Engineer: What is the starting design, and how does it sit on the target?

The target is a bacterial hemerythrin HHE cation binding region: MKRCPALRNLSNEHHQGLVLAKRAKRAAGTEDAQRVWQEIRDRFAAELEPHFRAEENGLLPALERIGKAGLVQQTLDEHTELRRLVGENSAPAMTGFAELLERHIRFEERELFETAQQELSPAELDKLAH

The starting design is an 82-residue minibinder: NQEAEDERIMERFSALFARLFRMLDALEDMLERVQRSSSPDRPRRERRLERRLARVRRMHERAFAAHSIMRRLRRLRRAAQQ

Co-folded model of the target and the binder:
Amino acid sequence: MKRCPALRNLSNEHHQGLVLAKRAKRAAGTEDAQRVWQEIRDRFAAELEPHFRAEENGLLPALERIGKAGLVQQTLDEHTELRRLVGENSAPAMTGFAELLERHIRFEERELFETAQQELSPAELDKLAH
Amino acid sequence: NQEAEDERIMERFSALFARLFRMLDALEDMLERVQRSSSPDRPRRERRLERRLARVRRMHERAFAAHSIMRRLRRLRRAAQQ
Repeated sequence: MKRCPALRNLSNEHHQGLVLAKRAKRAAGTEDAQRVWQEIRDRFAAELEPHFRAEENGLLPALERIGKAGLVQQTLDEHTELRRLVGENSAPAMTGFAELLERHIRFEERELFETAQQELSPAELDKLAH
Repeated sequence: NQEAEDERIMERFSALFARLFRMLDALEDMLERVQRSSSPDRPRRERRLERRLARVRRMHERAFAAHSIMRRLRRLRRAAQQ
């Protein structure tokens, strides 16, 4: 499905998130794990945290207003868990982060963004294009 | 117009990111298979794949930085028009 202009910037940022998830999964349990995890935690703070806040401040309230509370709650729950995992310096946290981040991005692309694109009005979508 | 052109540029970024991600995915899979190999040329093949992977990662980093700059410029232009 082609992503509409209002969500395209967020969707482009998901590719960076998928790269981070893949690096975390590959490095976990190896000699490079600690170094790679620190790089990923820095990238999360610089890139994914602002991405999550953009969703939380614009997209999720818009979806809440049209009755998509279930999708909103799943997004918030997964954002909370990802923030918790990235704050831990452990191999289980690194592995859990990698798996959850990939699943979270897939969920957002396939369910959250699809629903928003199909069900938010053009006026509501235009407000998100920041 | 400018808004339509900006959207075309963002579509090009989407296509580029998808291609770069597929390249990274393929290179990482190839590297994993080589690392499990007992072939005598494993160290040489591993080093070659690692260099290619690093190069594609740098391309992705540059593309993402350019995307972030373009997104910021679009926000500034929209604010100036209001």

Analyst: All structures and binding outcomes here are computed predictions, not measurements. Two binder helices lie against a mostly helical site. On the first, E7, E11, D25 and E28 form salt bridges with basic target residues, while F17 and F21 rest on the target's N12 to K22 stretch. On the second, H60, F64 and H67 cover the area around target N12 and Q16, and R71 pairs with target E13. Each round edits the best design so far, called the template.

Engineer: Do E28→L and R74→E disrupt the binder's association with the target?

Analyst: Yes, predicted association is weaker, so the template stays. Binder E28 lies against target K22 and R26, forming a salt bridge with K22, while binder R74 has no lasting contact. The variant cannot be placed reliably, and neither edit can be singled out.

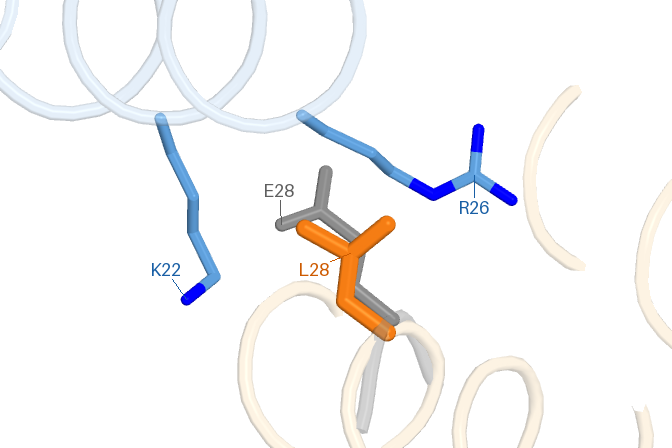
E28→L is overlaid on the earlier pose near target K22 and R26, with the old side chain gray, the new one orange and target residues blue. Dashes in these pictures mark polar contacts in a single prediction; the text counts only contacts that most of the models share.

Engineer: Is the variant with F21→N and H67→F worth synthesizing for tighter binding?

Analyst: Yes, likely: it is predicted to bind better and becomes the template. Binder position 21 trades packing against target L18, V19 and K22 for a hydrogen bond to target H15. Position 67 stays against target N9 and N12 but loses its hydrogen bond. Either edit could account for the gain.

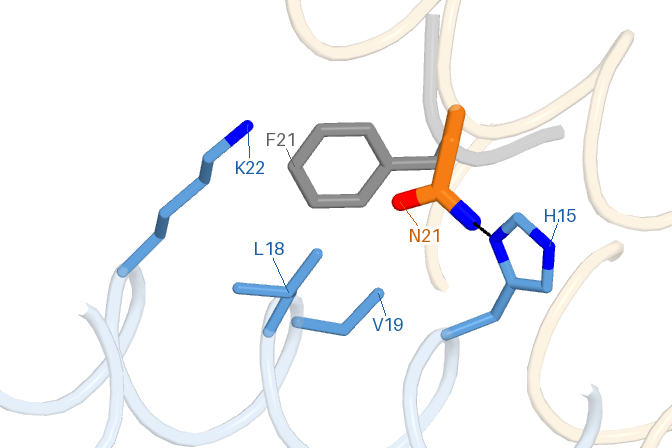
F21→N is shown with target H15, L18, V19 and K22.

Engineer: Do F17→L and L31→W reduce the binder's affinity?

Analyst: Yes, predicted affinity falls sharply. Binder F17 rests against target N12 and H15, whereas binder L31 only grazes target R26. No dependable pose emerges. Leucine may be a poor substitute for the flat ring, though the bulky tryptophan could also contribute.

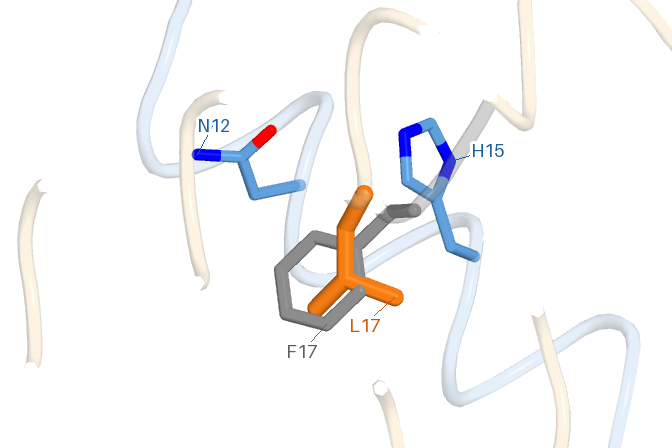
F17→L is shown with target N12 and H15.

Engineer: Does E28→L alone disrupt association?

Analyst: No, modelled association is much stronger, and this becomes the template. Binder E28, by now paired with target R26, gives way to a leucine against target K22, plausibly suiting the lysine's hydrocarbon stem. Elsewhere, binder R71 gains a salt bridge to target E47. The same edit's setback in the first round may therefore reflect R74→E or the different residues at binder positions 21 and 67.

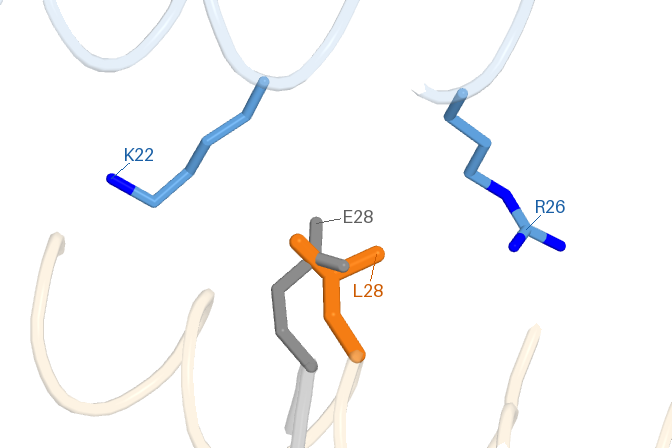
E28→L is shown with target K22 and R26.

Engineer: Is a variant with M10→Y, F67→T and R71→Q worth making?

Analyst: No, it is expected to bind far worse. In the template, M10 contacts target R8 and N12, F67 covers target N9, N12 and E13, and R71 pairs with target E13 and E47. Losing a ring and a charge could both matter, but the variant's placement is too uncertain to tell.

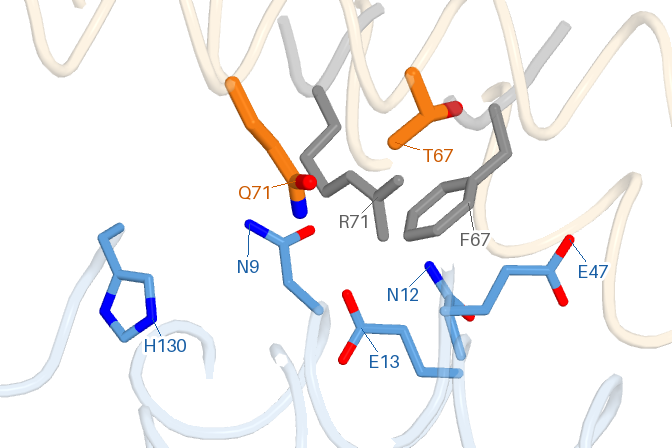
R71→Q and F67→T are shown with target N9, N12, E13 and E47.

Engineer: Do E11→Q, F17→Q and L28→W lower affinity?

Analyst: Yes, computed affinity drops steeply, with no reliable pose. The edits remove the charge that pairs with target K2 and R8, take away the ring on target N12 and H15, and enlarge the side chain beside target K22. Their effects cannot be separated.

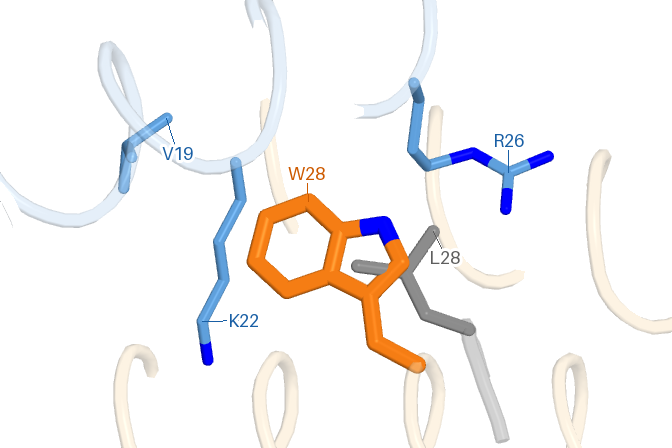
L28→W is shown with target V19, K22 and R26.

Engineer: Do E7→Y and F17→S disrupt association?

Analyst: Yes, severe disruption is predicted. Binder E7 touches target P5 and pairs with target R8, a salt bridge tyrosine cannot make. Serine offers little of the surface that binder F17 lays on target N12 and H15. Both are plausible costs, although the new contacts are unresolved.

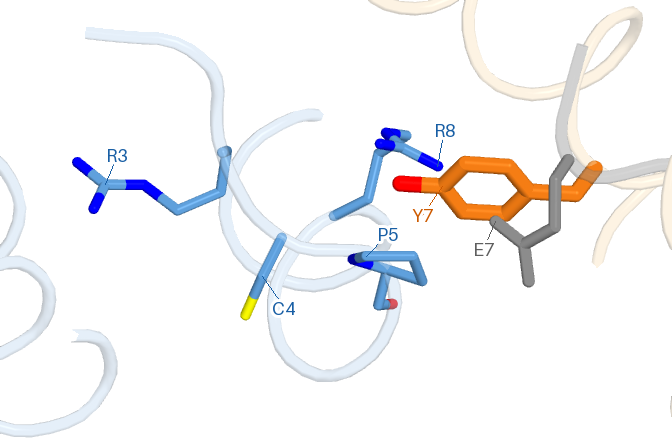
E7→Y is overlaid on the earlier pose near target R3, C4, P5 and R8.

Engineer: Would A18→L, L28→F and E50→I be worth synthesizing together?

Analyst: No, predicted binding is much worse. Binder position 18 only brushes target H15 before and after, and F28 reaches target R26 as well as K22. Binder I50 loses the glutamate's salt bridge to target R26. That loss may outweigh the added packing, but no edit is isolated.

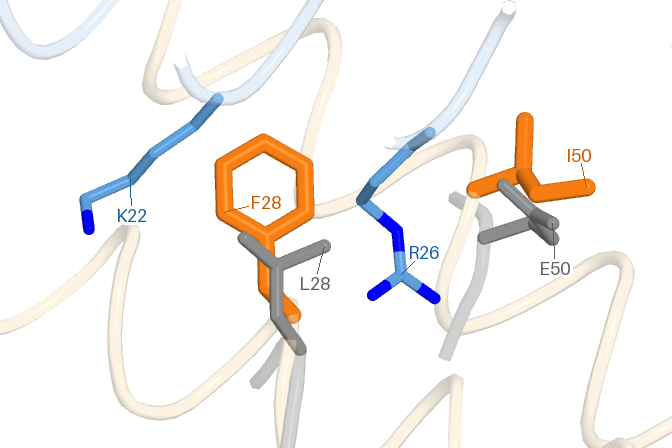
L28→F and E50→I are shown with target K22 and R26.

Engineer: Do F17→S and A18→L reduce affinity?

Analyst: Yes, expected affinity is far lower, and the binder has no convincing placement. The ring against target N12 and H15 disappears, while the alanine skimming H15 grows. Every variant replacing binder F17 fares badly, suggesting that the ring matters, although each carries other edits.

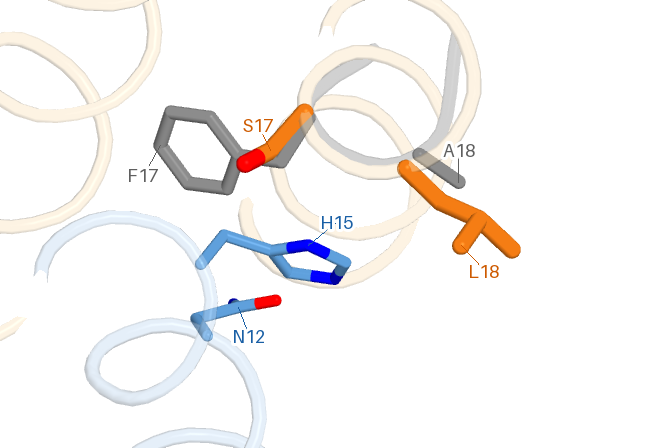
F17→S and A18→L are overlaid on the earlier pose near target N12 and H15.

Engineer: Does F67→E disrupt association?

Analyst: Yes, this edit alone greatly weakens predicted association. Binder F67 lies across target N9, N12 and E13. There is no trustworthy pose for the glutamate, but it probably sacrifices packing and brings a negative charge near target E13.

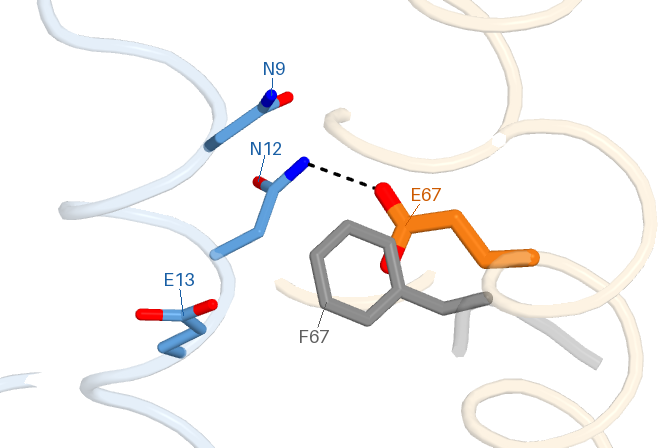
F67→E is shown with target N9, N12 and E13.

Engineer: Is the E7→I and L76→A variant worth making for tighter binding?

Analyst: No, modelled binding is far weaker. Binder I7 still touches target P5 but loses the salt bridge to target R8, and binder R71 loses its bridge to target E47. Binder position 76 has no consistent contact either way. The lost charge pairing is a likely cause, though the alanine could affect the binder's own fold.

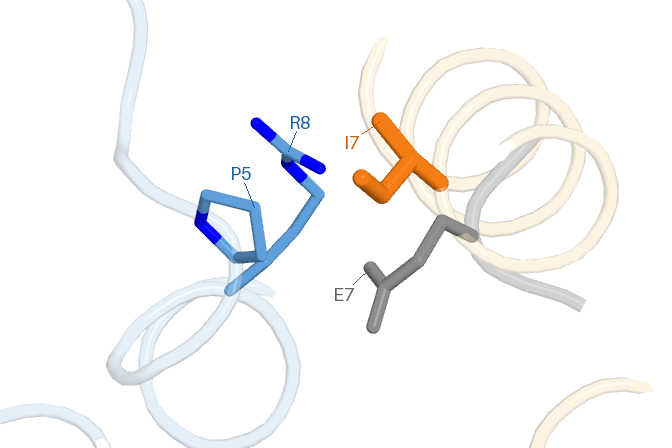
E7→I is shown with target P5 and R8.

Engineer: Do E7→W and A18→L lower affinity?

Analyst: Yes, by a large predicted margin, leaving the pose uncertain. Binder position 7 again loses the charge that pairs with target R8. This fits a need for an acid there, but A18→L, beside target H15, also appears only in poorly faring variants.

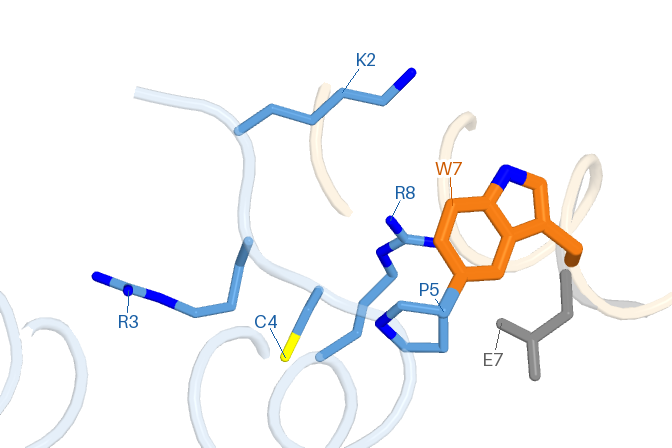
E7→W is shown with target K2, R3, C4, P5 and R8.

Engineer: Do H60→F and F64→W disrupt association?

Analyst: No, association is predicted to improve, and both edits enter the template. Binder position 60 gives up a hydrogen bond to target Q16 but now packs against target H15 as well as Q16 and V19. Binder W64 retains target Q16 and E47 and adds N12 and E13. Broader aromatic coverage of this helix may explain the pair's benefit.

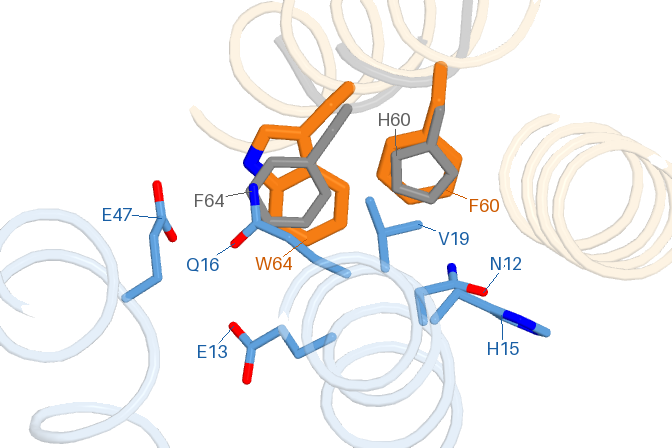
F64→W and H60→F are shown with target N12, E13, H15, Q16, V19 and E47.

Engineer: Is a variant with N21→S, R57→K and R71→N worth synthesizing?

Analyst: No, it is expected to bind much more weakly. Binder S21 keeps a hydrogen bond to target H15 but loses those to that residue's backbone and to target K22. Binder K57 no longer reaches target R23. Binder N71 still bonds to target N9 but lacks the salt bridge to target E13. The shorter side chains may together thin the polar network.

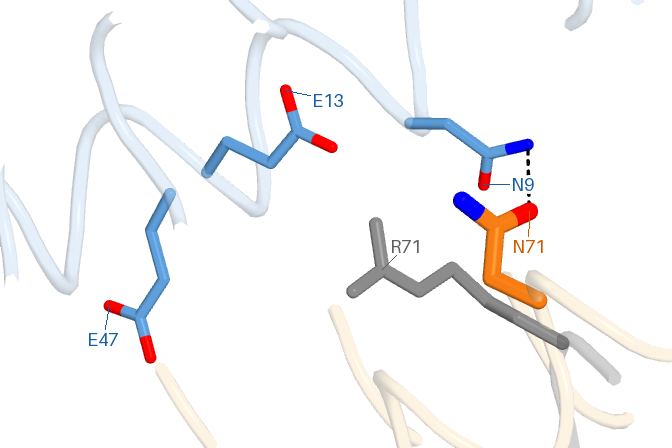
R71→N is shown with target N9, E13 and E47.

Engineer: Do F60→R and R71→Q reduce affinity?

Analyst: Yes, computed affinity falls heavily. A charged chain replaces the ring against target H15, Q16 and V19, and the charge paired with target E13 disappears. Either could hurt, and there is no credible pose to distinguish them.

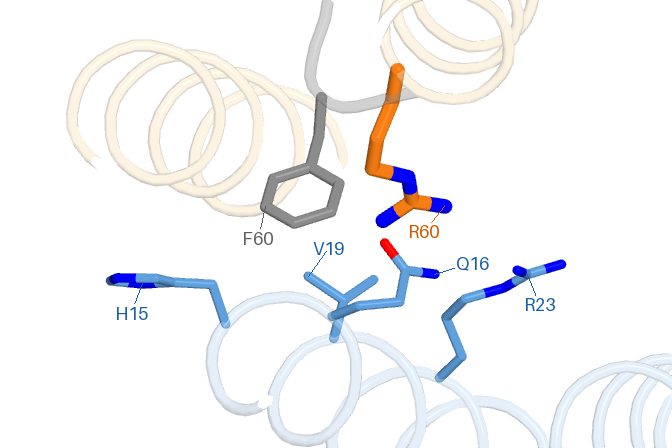
F60→R is shown with target H15, Q16, V19 and R23.

Engineer: Do Q35→R, A54→D and R57→F disrupt association?

Analyst: No, predicted association strengthens, and all three join the template. Binder R57 sits near the like charge of target R23, whereas F57 spreads over target V19, K22, R23 and R26. Binder D54 adds a salt bridge to target R26 where alanine has no stable contact, and position 35 stays peripheral. Reduced repulsion, added packing and charge pairing may all help.

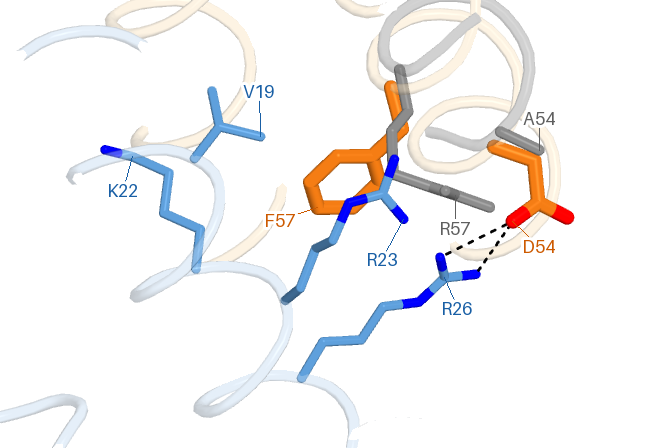
R57→F and A54→D are shown with target V19, K22, R23 and R26.

Engineer: Which design is best overall?

Analyst: The one carrying F21→N, E28→L, Q35→R, A54→D, R57→F, H60→F, F64→W and H67→F, which is predicted to bind far better than the start, with a confidently modelled interface: NQEAEDERIMERFSALFARLNRMLDALLDMLERVRRSSSPDRPRRERRLERRLDRVFRMFERAWAAFSIMRRLRRLRRAAQQ

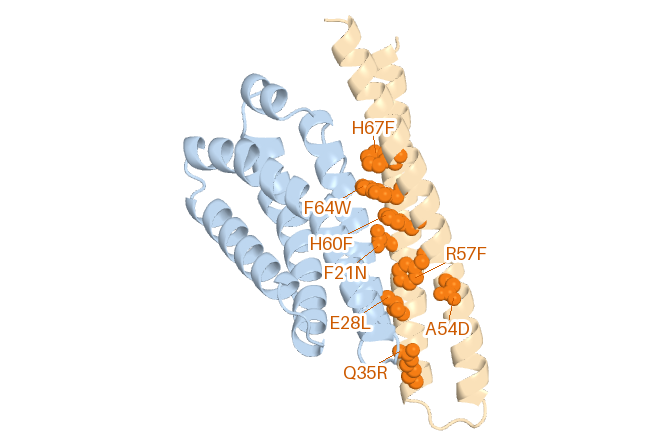
The whole final complex has the target in pale blue, the binder in pale orange and side chains changed from the start as orange spheres.

Engineer: What does this target want from a binder?

Analyst: The predictions favor aromatic rings at binder positions 17, 60, 64 and 67, covering the target helix from N12 to V19. They also favor leucine at 28 and phenylalanine at 57 against the target's basic K22 to R26 patch, with asparagine at binder position 21 hydrogen bonding to target H15 and K22.

Around that packing, they favor complementary charges: binder acids at 7 and 11 for target R8, acids at 50 and 54 for target R26, and arginine at 71 for target E13. They disfavor neutralizing those charges, shrinking binder F17, placing a charge at 60 or 67, and possibly enlarging 18 or going beyond leucine at 28. Only E28→L and F67→E are isolated, so the other preferences are inferred from combined edits.